The binder covers a stretch of β-strands and a neighbouring loop on a PilZ domain-containing protein from Desulfoluna, a surface mixing hydrophobic and charged side chains. The binder is a nanobody, and both chains are numbered sequentially. All structures and outcomes here are computed, not measured.

Target: MTTKDRDGTVAKRAYDRKLCFFTDVDYALSEGVYSDPIRDISVGGVFIESENGPPTGERVQMLFSDYSGVDLVKLSGDVVRRGGNGFAVRFMCENTTELNKLKSYINSL

Starting nanobody: QVQLQESGGGLVQAGGSLRLSCAASGSIEGVVLTTWYRQAPGKQREWVATMKLSGKTGYASSVEGRFTLSRDNAKNTVYLQMNSLKPEDTAVYYCNLDSFTDDYWGQGTQVTVSS

Predicted starting complex, target first:
Amino acid sequence: MTTKDRDGTVAKRAYDRKLCFFTDVDYALSEGVYSDPIRDISVGGVFIESENGPPTGERVQMLFSDYSGVDLVKLSGDVVRRGGNGFAVRFMCENTTELNKLKSYINSL
Amino acid sequence: QVQLQESGGGLVQAGGSLRLSCAASGSIEGVVLTTWYRQAPGKQREWVATMKLSGKTGYASSVEGRFTLSRDNAKNTVYLQMNSLKPEDTAVYYCNLDSFTDDYWGQGTQVTVSS
């Protein structure tokens, strides 16, 4: 079996990632505000699905919500990579409170 | 200092309808979520509904199918249409706005549903 398991069969990545189904992120770029699907997320970053992603180096403000008002995460990051179906953002967690909220949000997915 | 003003509350008979509005008293750039909460006397505040700027919505199970969020982009105002009201819907309804960096709360509007 070659399928990787989230329970502890960790790949060679810097951070464990979660695949996301039907999860969106709201985000702001210099040109406007958008809402797009998340392909995967970790404590270090997110991959956002988009046909026309922003250039590398652009600052992104992000809001992650579960709609219940309990797990709401606001943080910023920088675009570090563009792919065919989207772009990757590296998070800039400013403090422990932000990091803990992010971990909780990811675990709830 | 930005303040939210809820409006549209009042007294209505069971089975009736009300439309609540949520608007800011000043400019609030970057608002991306509008959430309605309600609080009945002696009870904890309860989530009712949330609308994203994208237009996606979520509802508490107790109101789903009866309550509907909508937005007037020209007025930057979110509405909560409340249909088939029940005495159990009696509460103060609070509007909460979230931007990417801040959140704002209104003072609340009373909804009273008589049996």

Each mutant carries replacements in the nanobody and is compared with the incumbent, the best design so far.

What do T57->Q in CDR2 and S99->D in CDR3 do?

Result: The mutant ranks higher and becomes the incumbent. Position 57 still only grazes target Y67, and 99 keeps its backbone hydrogen bond to target K74, so the contacts leave the gain unexplained.

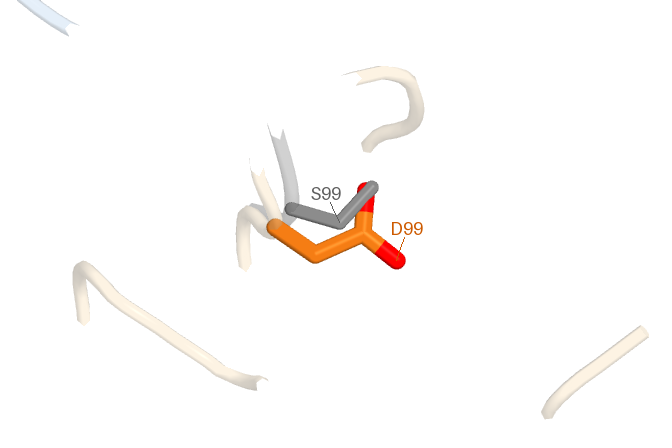
S99->D, with no target residue near enough to draw; close-ups show old side chains gray, new ones orange and target residues blue. Each close-up shows one of several predicted models, with close polar atoms joined by dashes; the text goes by what most predictions agree on, which may be fewer bonds.

How do V32->A in CDR1 and K52->R in CDR2 fare?

Result: They score far below the incumbent. Alanine largely gives up valine's packing on target D26 and L63. Arginine keeps the salt bridge to target D26 but turns from Y67 toward D24, and CDR3 loses contacts with target K74.

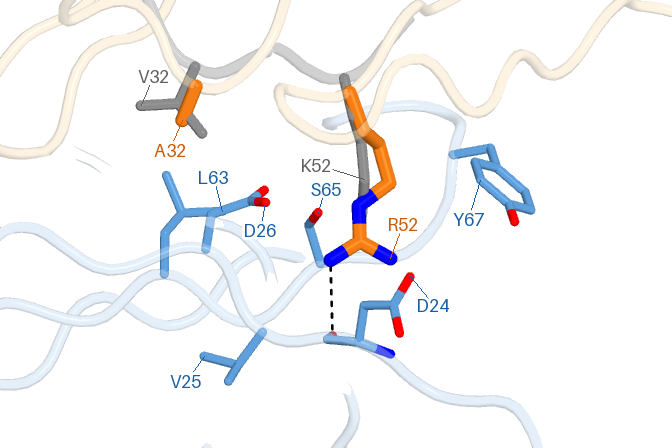
K52->R and V32->A beside target D24, D26, L63 and Y67.

What about L33->A in CDR1 with D102->N in CDR3?

Result: This pair ranks far lower. Leucine rested on target L63, S65 and L72, and D102 made a backbone hydrogen bond to target K74. The mutant cannot be placed reliably, perhaps because alanine leaves a hydrophobic gap.

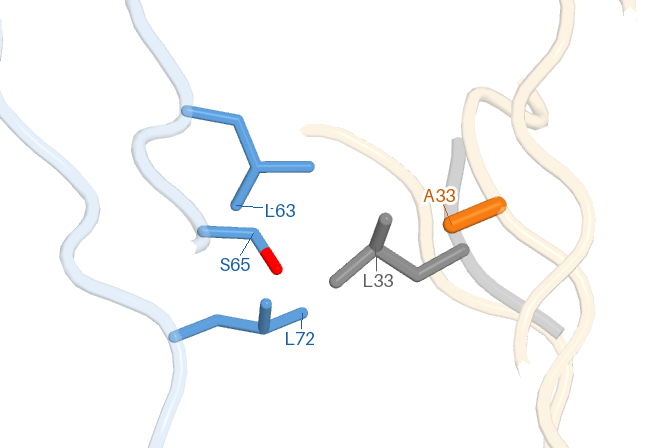
L33->A near target L63, S65 and L72.

What if K52->R comes with G58->P, also in CDR2?

Result: The mutant scores above the incumbent and replaces it. Arginine retains lysine's contacts with target D26 and Y67, adding hydrogen bonds to S65 and the backbone of D66 and Y67. Its guanidinium group can serve several acceptors at once. Proline packs on target Y67, which glycine only brushed. Since R52 also appears in a losing mutant, its value seems to depend on context.

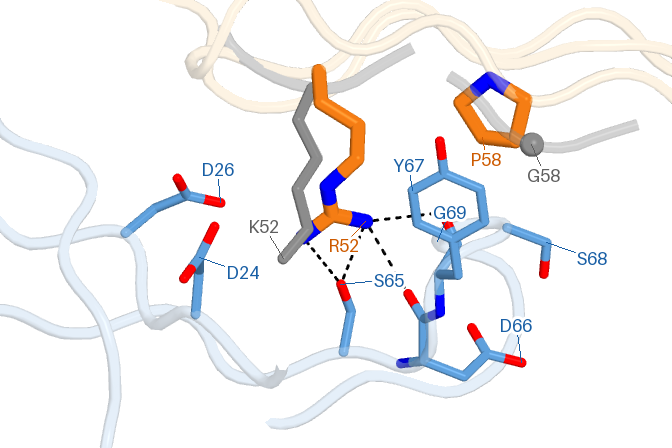
K52->R and G58->P with target D26 and S65 through G69.

How does CDR2 take T50->S and S54->I?

Result: These are expected to hurt badly. Serine loses threonine's packing and hydrogen bond at target S68. Isoleucine gains packing on target V33, Y34 and S35, but the binder's V32 and L33 both leave target L63. New contact may come at the expense of existing fit.

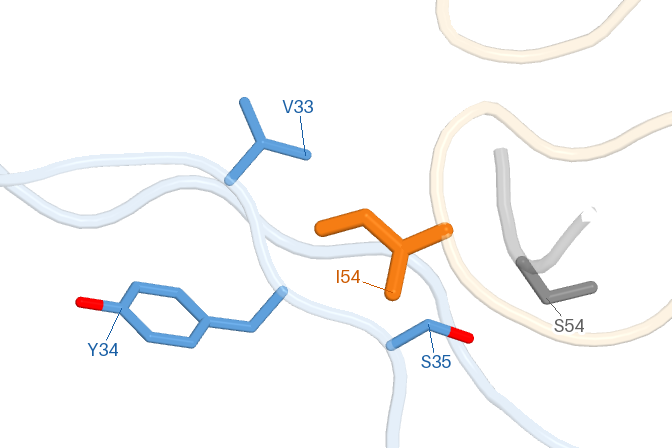
S54->I beside target V33, Y34 and S35.

What follows from V32->T, L53->F, D98->F and D103->S, spread across the CDRs?

Result: The mutant ranks far lower, with no dependable binding arrangement. V32 and L53 had packed around target D26, D98 had formed a salt bridge with target K74, and D103 had skimmed that lysine. No single replacement can be blamed.

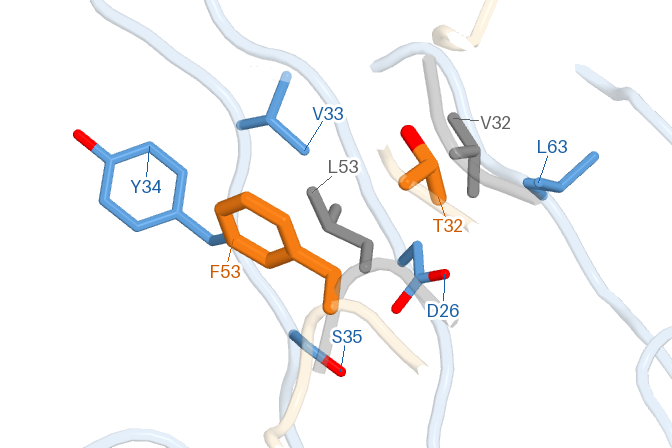
L53->F and V32->T near target D26, V33 and L63.

And V32->H with L53->K?

Result: This scores far below the incumbent, again without a reliable placement. The old side chains lay against target L63 and V33 respectively, as well as D26. Larger polar groups plausibly suit those greasy neighbours poorly.

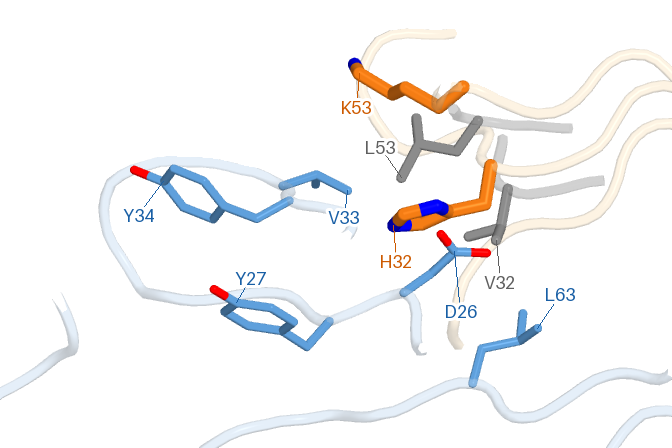
V32->H and L53->K near target D26, V33 and L63.

What happens with V31->I, V32->A and T34->S in CDR1, plus D98->N in CDR3?

Result: The mutant ranks higher and takes over as incumbent. Positions 31 and 34 make no lasting target contact before or after. Alanine keeps target D26 but releases L63, while the binder's L53 spreads onto target Y34 and S35. Asparagine trades the salt bridge with target K74 for a hydrogen bond, and R52 loses its bridge to target D26. The gain belongs to the group, and evidently neither bridge is indispensable.

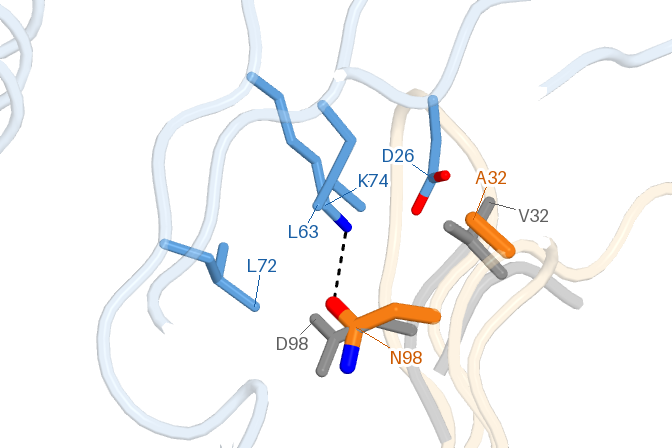
D98->N and V32->A with target D26, L63, L72 and K74.

How do the charged replacements A32->K and S54->D compare?

Result: They rank far lower. Lysine moves from target D26 to V33 and L63, and aspartate loses serine's faint contacts, possibly repelled by target D24 and D26. The binder's L33 and L53 both shed packing, suggesting crowding.

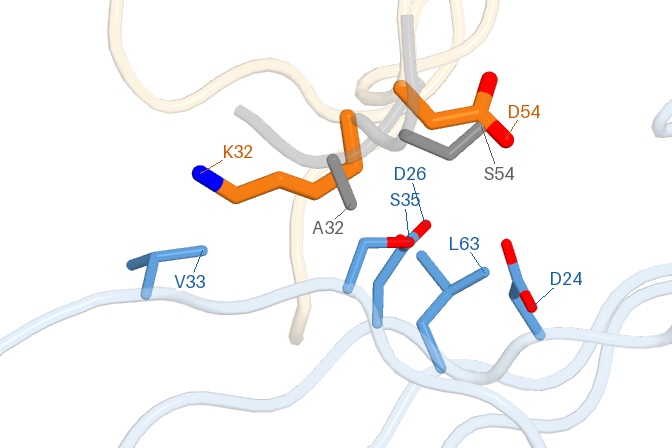
A32->K and S54->D with target D24, D26, V33 and L63.

What comes of L53->Y in CDR2 with F100->L in CDR3?

Result: The pair is expected to hurt considerably. Tyrosine adds a hydrogen bond to the backbone of target V33 but abandons D26 and S35. Leucine reaches the same target patch as phenylalanine, D26 to A28, V33 and Q61 to L63, though it may fill it less well than a flat ring.

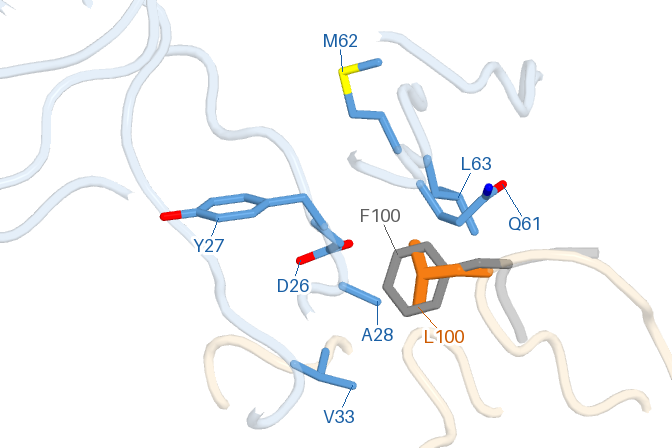
F100->L against target D26 to A28, V33 and Q61 to L63.

What about P58->I with F100->M?

Result: This mutant scores below the incumbent. Isoleucine still packs on target Y67, but flexible methionine misses target M62 and L63. The binder's K56 also loses its salt bridge to target D24, although R52 regains one with D26.

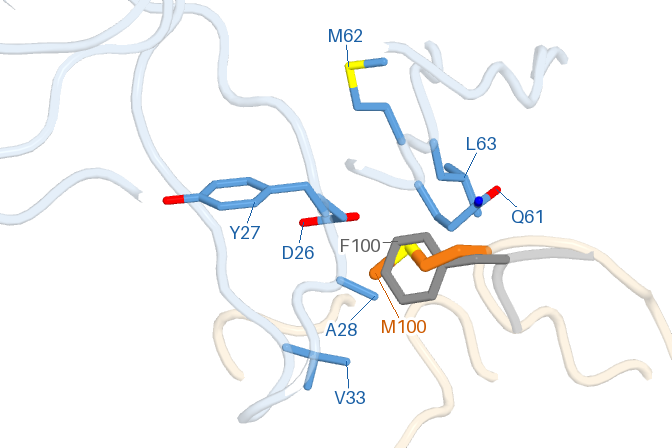
F100->M beside target Y27, A28, Q61 and L63.

Where do R52->K and P58->L leave the design?

Result: It ranks far lower. Lysine keeps the hydrogen bonds to target S65 and D66 but loses both bonding and packing at Y67. Leucine still touches that tyrosine, yet lacks the proline ring that may steady CDR2.

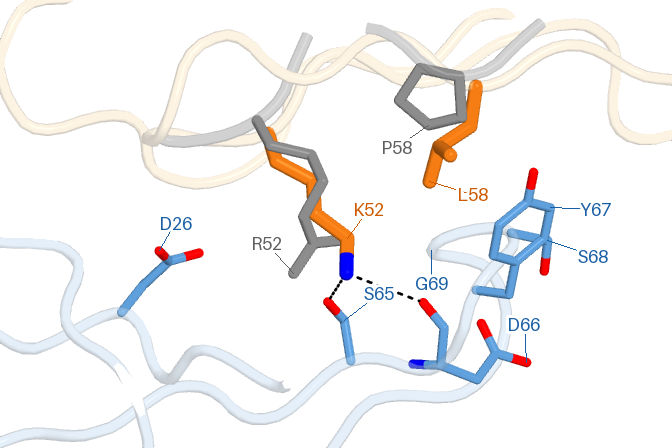
R52->K and P58->L with target S65, D66 and Y67.

What is the effect of L33->F with R52->L?

Result: The mutant falls far below the incumbent and has no trustworthy placement. Leucine at 52 cannot supply arginine's side-chain hydrogen bonds, and phenylalanine may be too bulky for leucine's spot by target L63 and G69.

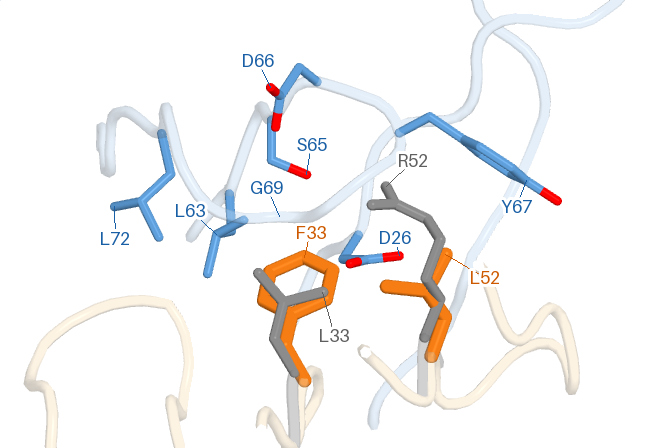
R52->L and L33->F, overlaid on the incumbent's pose, near target L63, S65, Y67 and G69.

How about G30->K, A32->V and L33->G in CDR1, with D102->R?

Result: Together they are expected to hurt greatly. Lysine packs on target V33, which glycine grazed, and valine shifts there from D26. Glycine at 33 forfeits target L63 and G69. Arginine keeps the backbone bond to target K74 but brings a like charge near it.

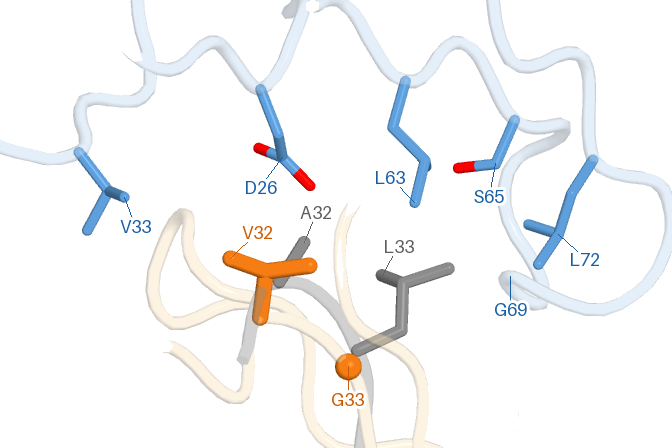
L33->G and A32->V with target D26, V33, L63 and G69.

What do G30->D, P58->A, N98->S and D102->H bring?

Result: They score far below the incumbent. Aspartate packs on target V33, alanine touches target Y67 and S68, and histidine preserves the backbone bond to target K74. Serine bonds to K74 without asparagine's packing. The binder's R52 and K56 both come off target Y67, a plausible cost.

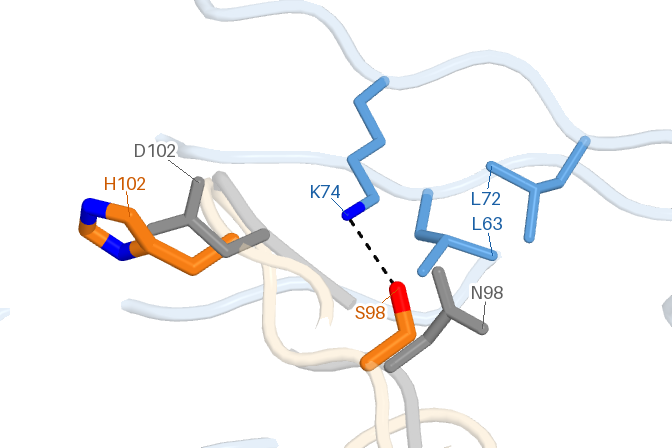
N98->S and D102->H near target L63, L72 and K74.

How does A32->R fare alongside K56->Y in CDR2?

Result: The mutant ranks far lower. Arginine leaves target D26 for V33 and L63, as lysine did, and the binder's L33 again loses L63. Tyrosine keeps the packing on target Y67 but cannot form a salt bridge with D24.

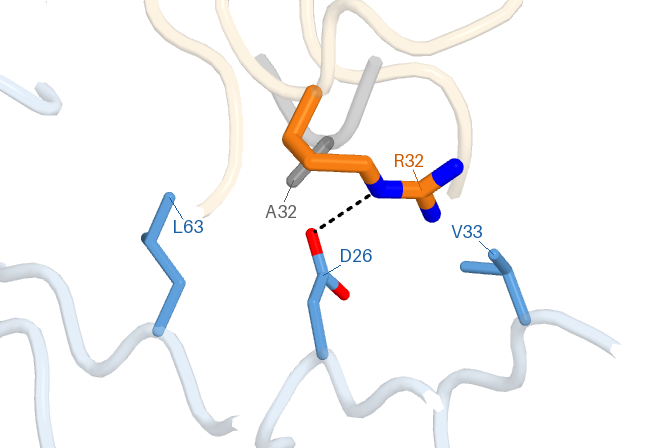
A32->R beside target D26, V33 and L63.

And T50->D with P58->S?

Result: These are expected to hurt substantially. Serine stays on target Y67, but aspartate loses threonine's hold on target S68, probably a poor spot for a charge. Framework W47 loses its hydrogen bond to target S68, and framework Y37 leaves target V70.

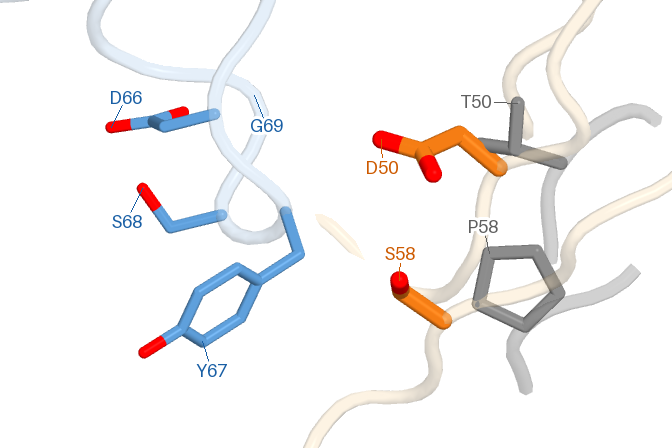
T50->D and P58->S with target D66 through G69.

The best design overall carries V31->I, V32->A, T34->S, K52->R, T57->Q, G58->P, D98->N and S99->D. It ranks far higher than the start, and its interface is predicted with confidence.

Final nanobody: QVQLQESGGGLVQAGGSLRLSCAASGSIEGIALSTWYRQAPGKQREWVATMRLSGKQPYASSVEGRFTLSRDNAKNTVYLQMNSLKPEDTAVYYCNLNDFTDDYWGQGTQVTVSS

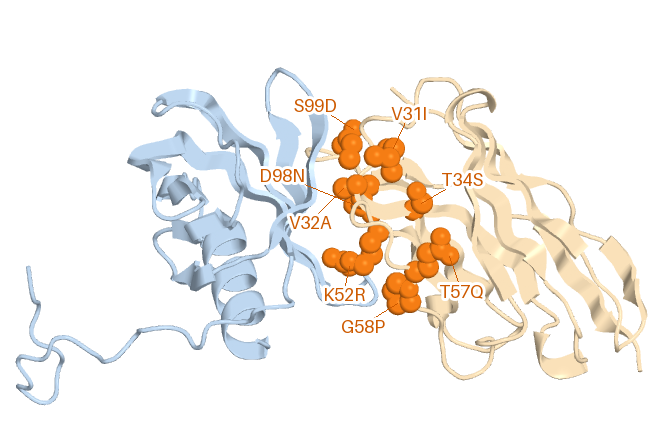
The final complex, target pale blue and binder pale orange, with side chains that differ from the start as orange spheres.

What does this target want? Every mutant combines replacements, so individual preferences remain inferences. On the strands, the predictions favor phenylalanine at binder position 100, over target D26 to A28, V33 and Q61 to L63. They also favor leucines at 33 and 53, against target L63 and V33 respectively, and a small nonpolar residue at 32.

At the target's loop, they favor hydrogen bonding with close packing: binder R52 along S65 to Y67, T50 and W47 at S68, P58 on Y67, and Y37 on V70. Binder K56 supplies a positive charge for target D24. Target K74 is met by a polar side chain at binder 98 and backbone hydrogen bonds from 99 and 102.

The predictions disfavor large or charged residues at binder 32, shrinking or enlarging L33, aromatic or charged residues at 53, and giving up T50, R52, P58 or F100.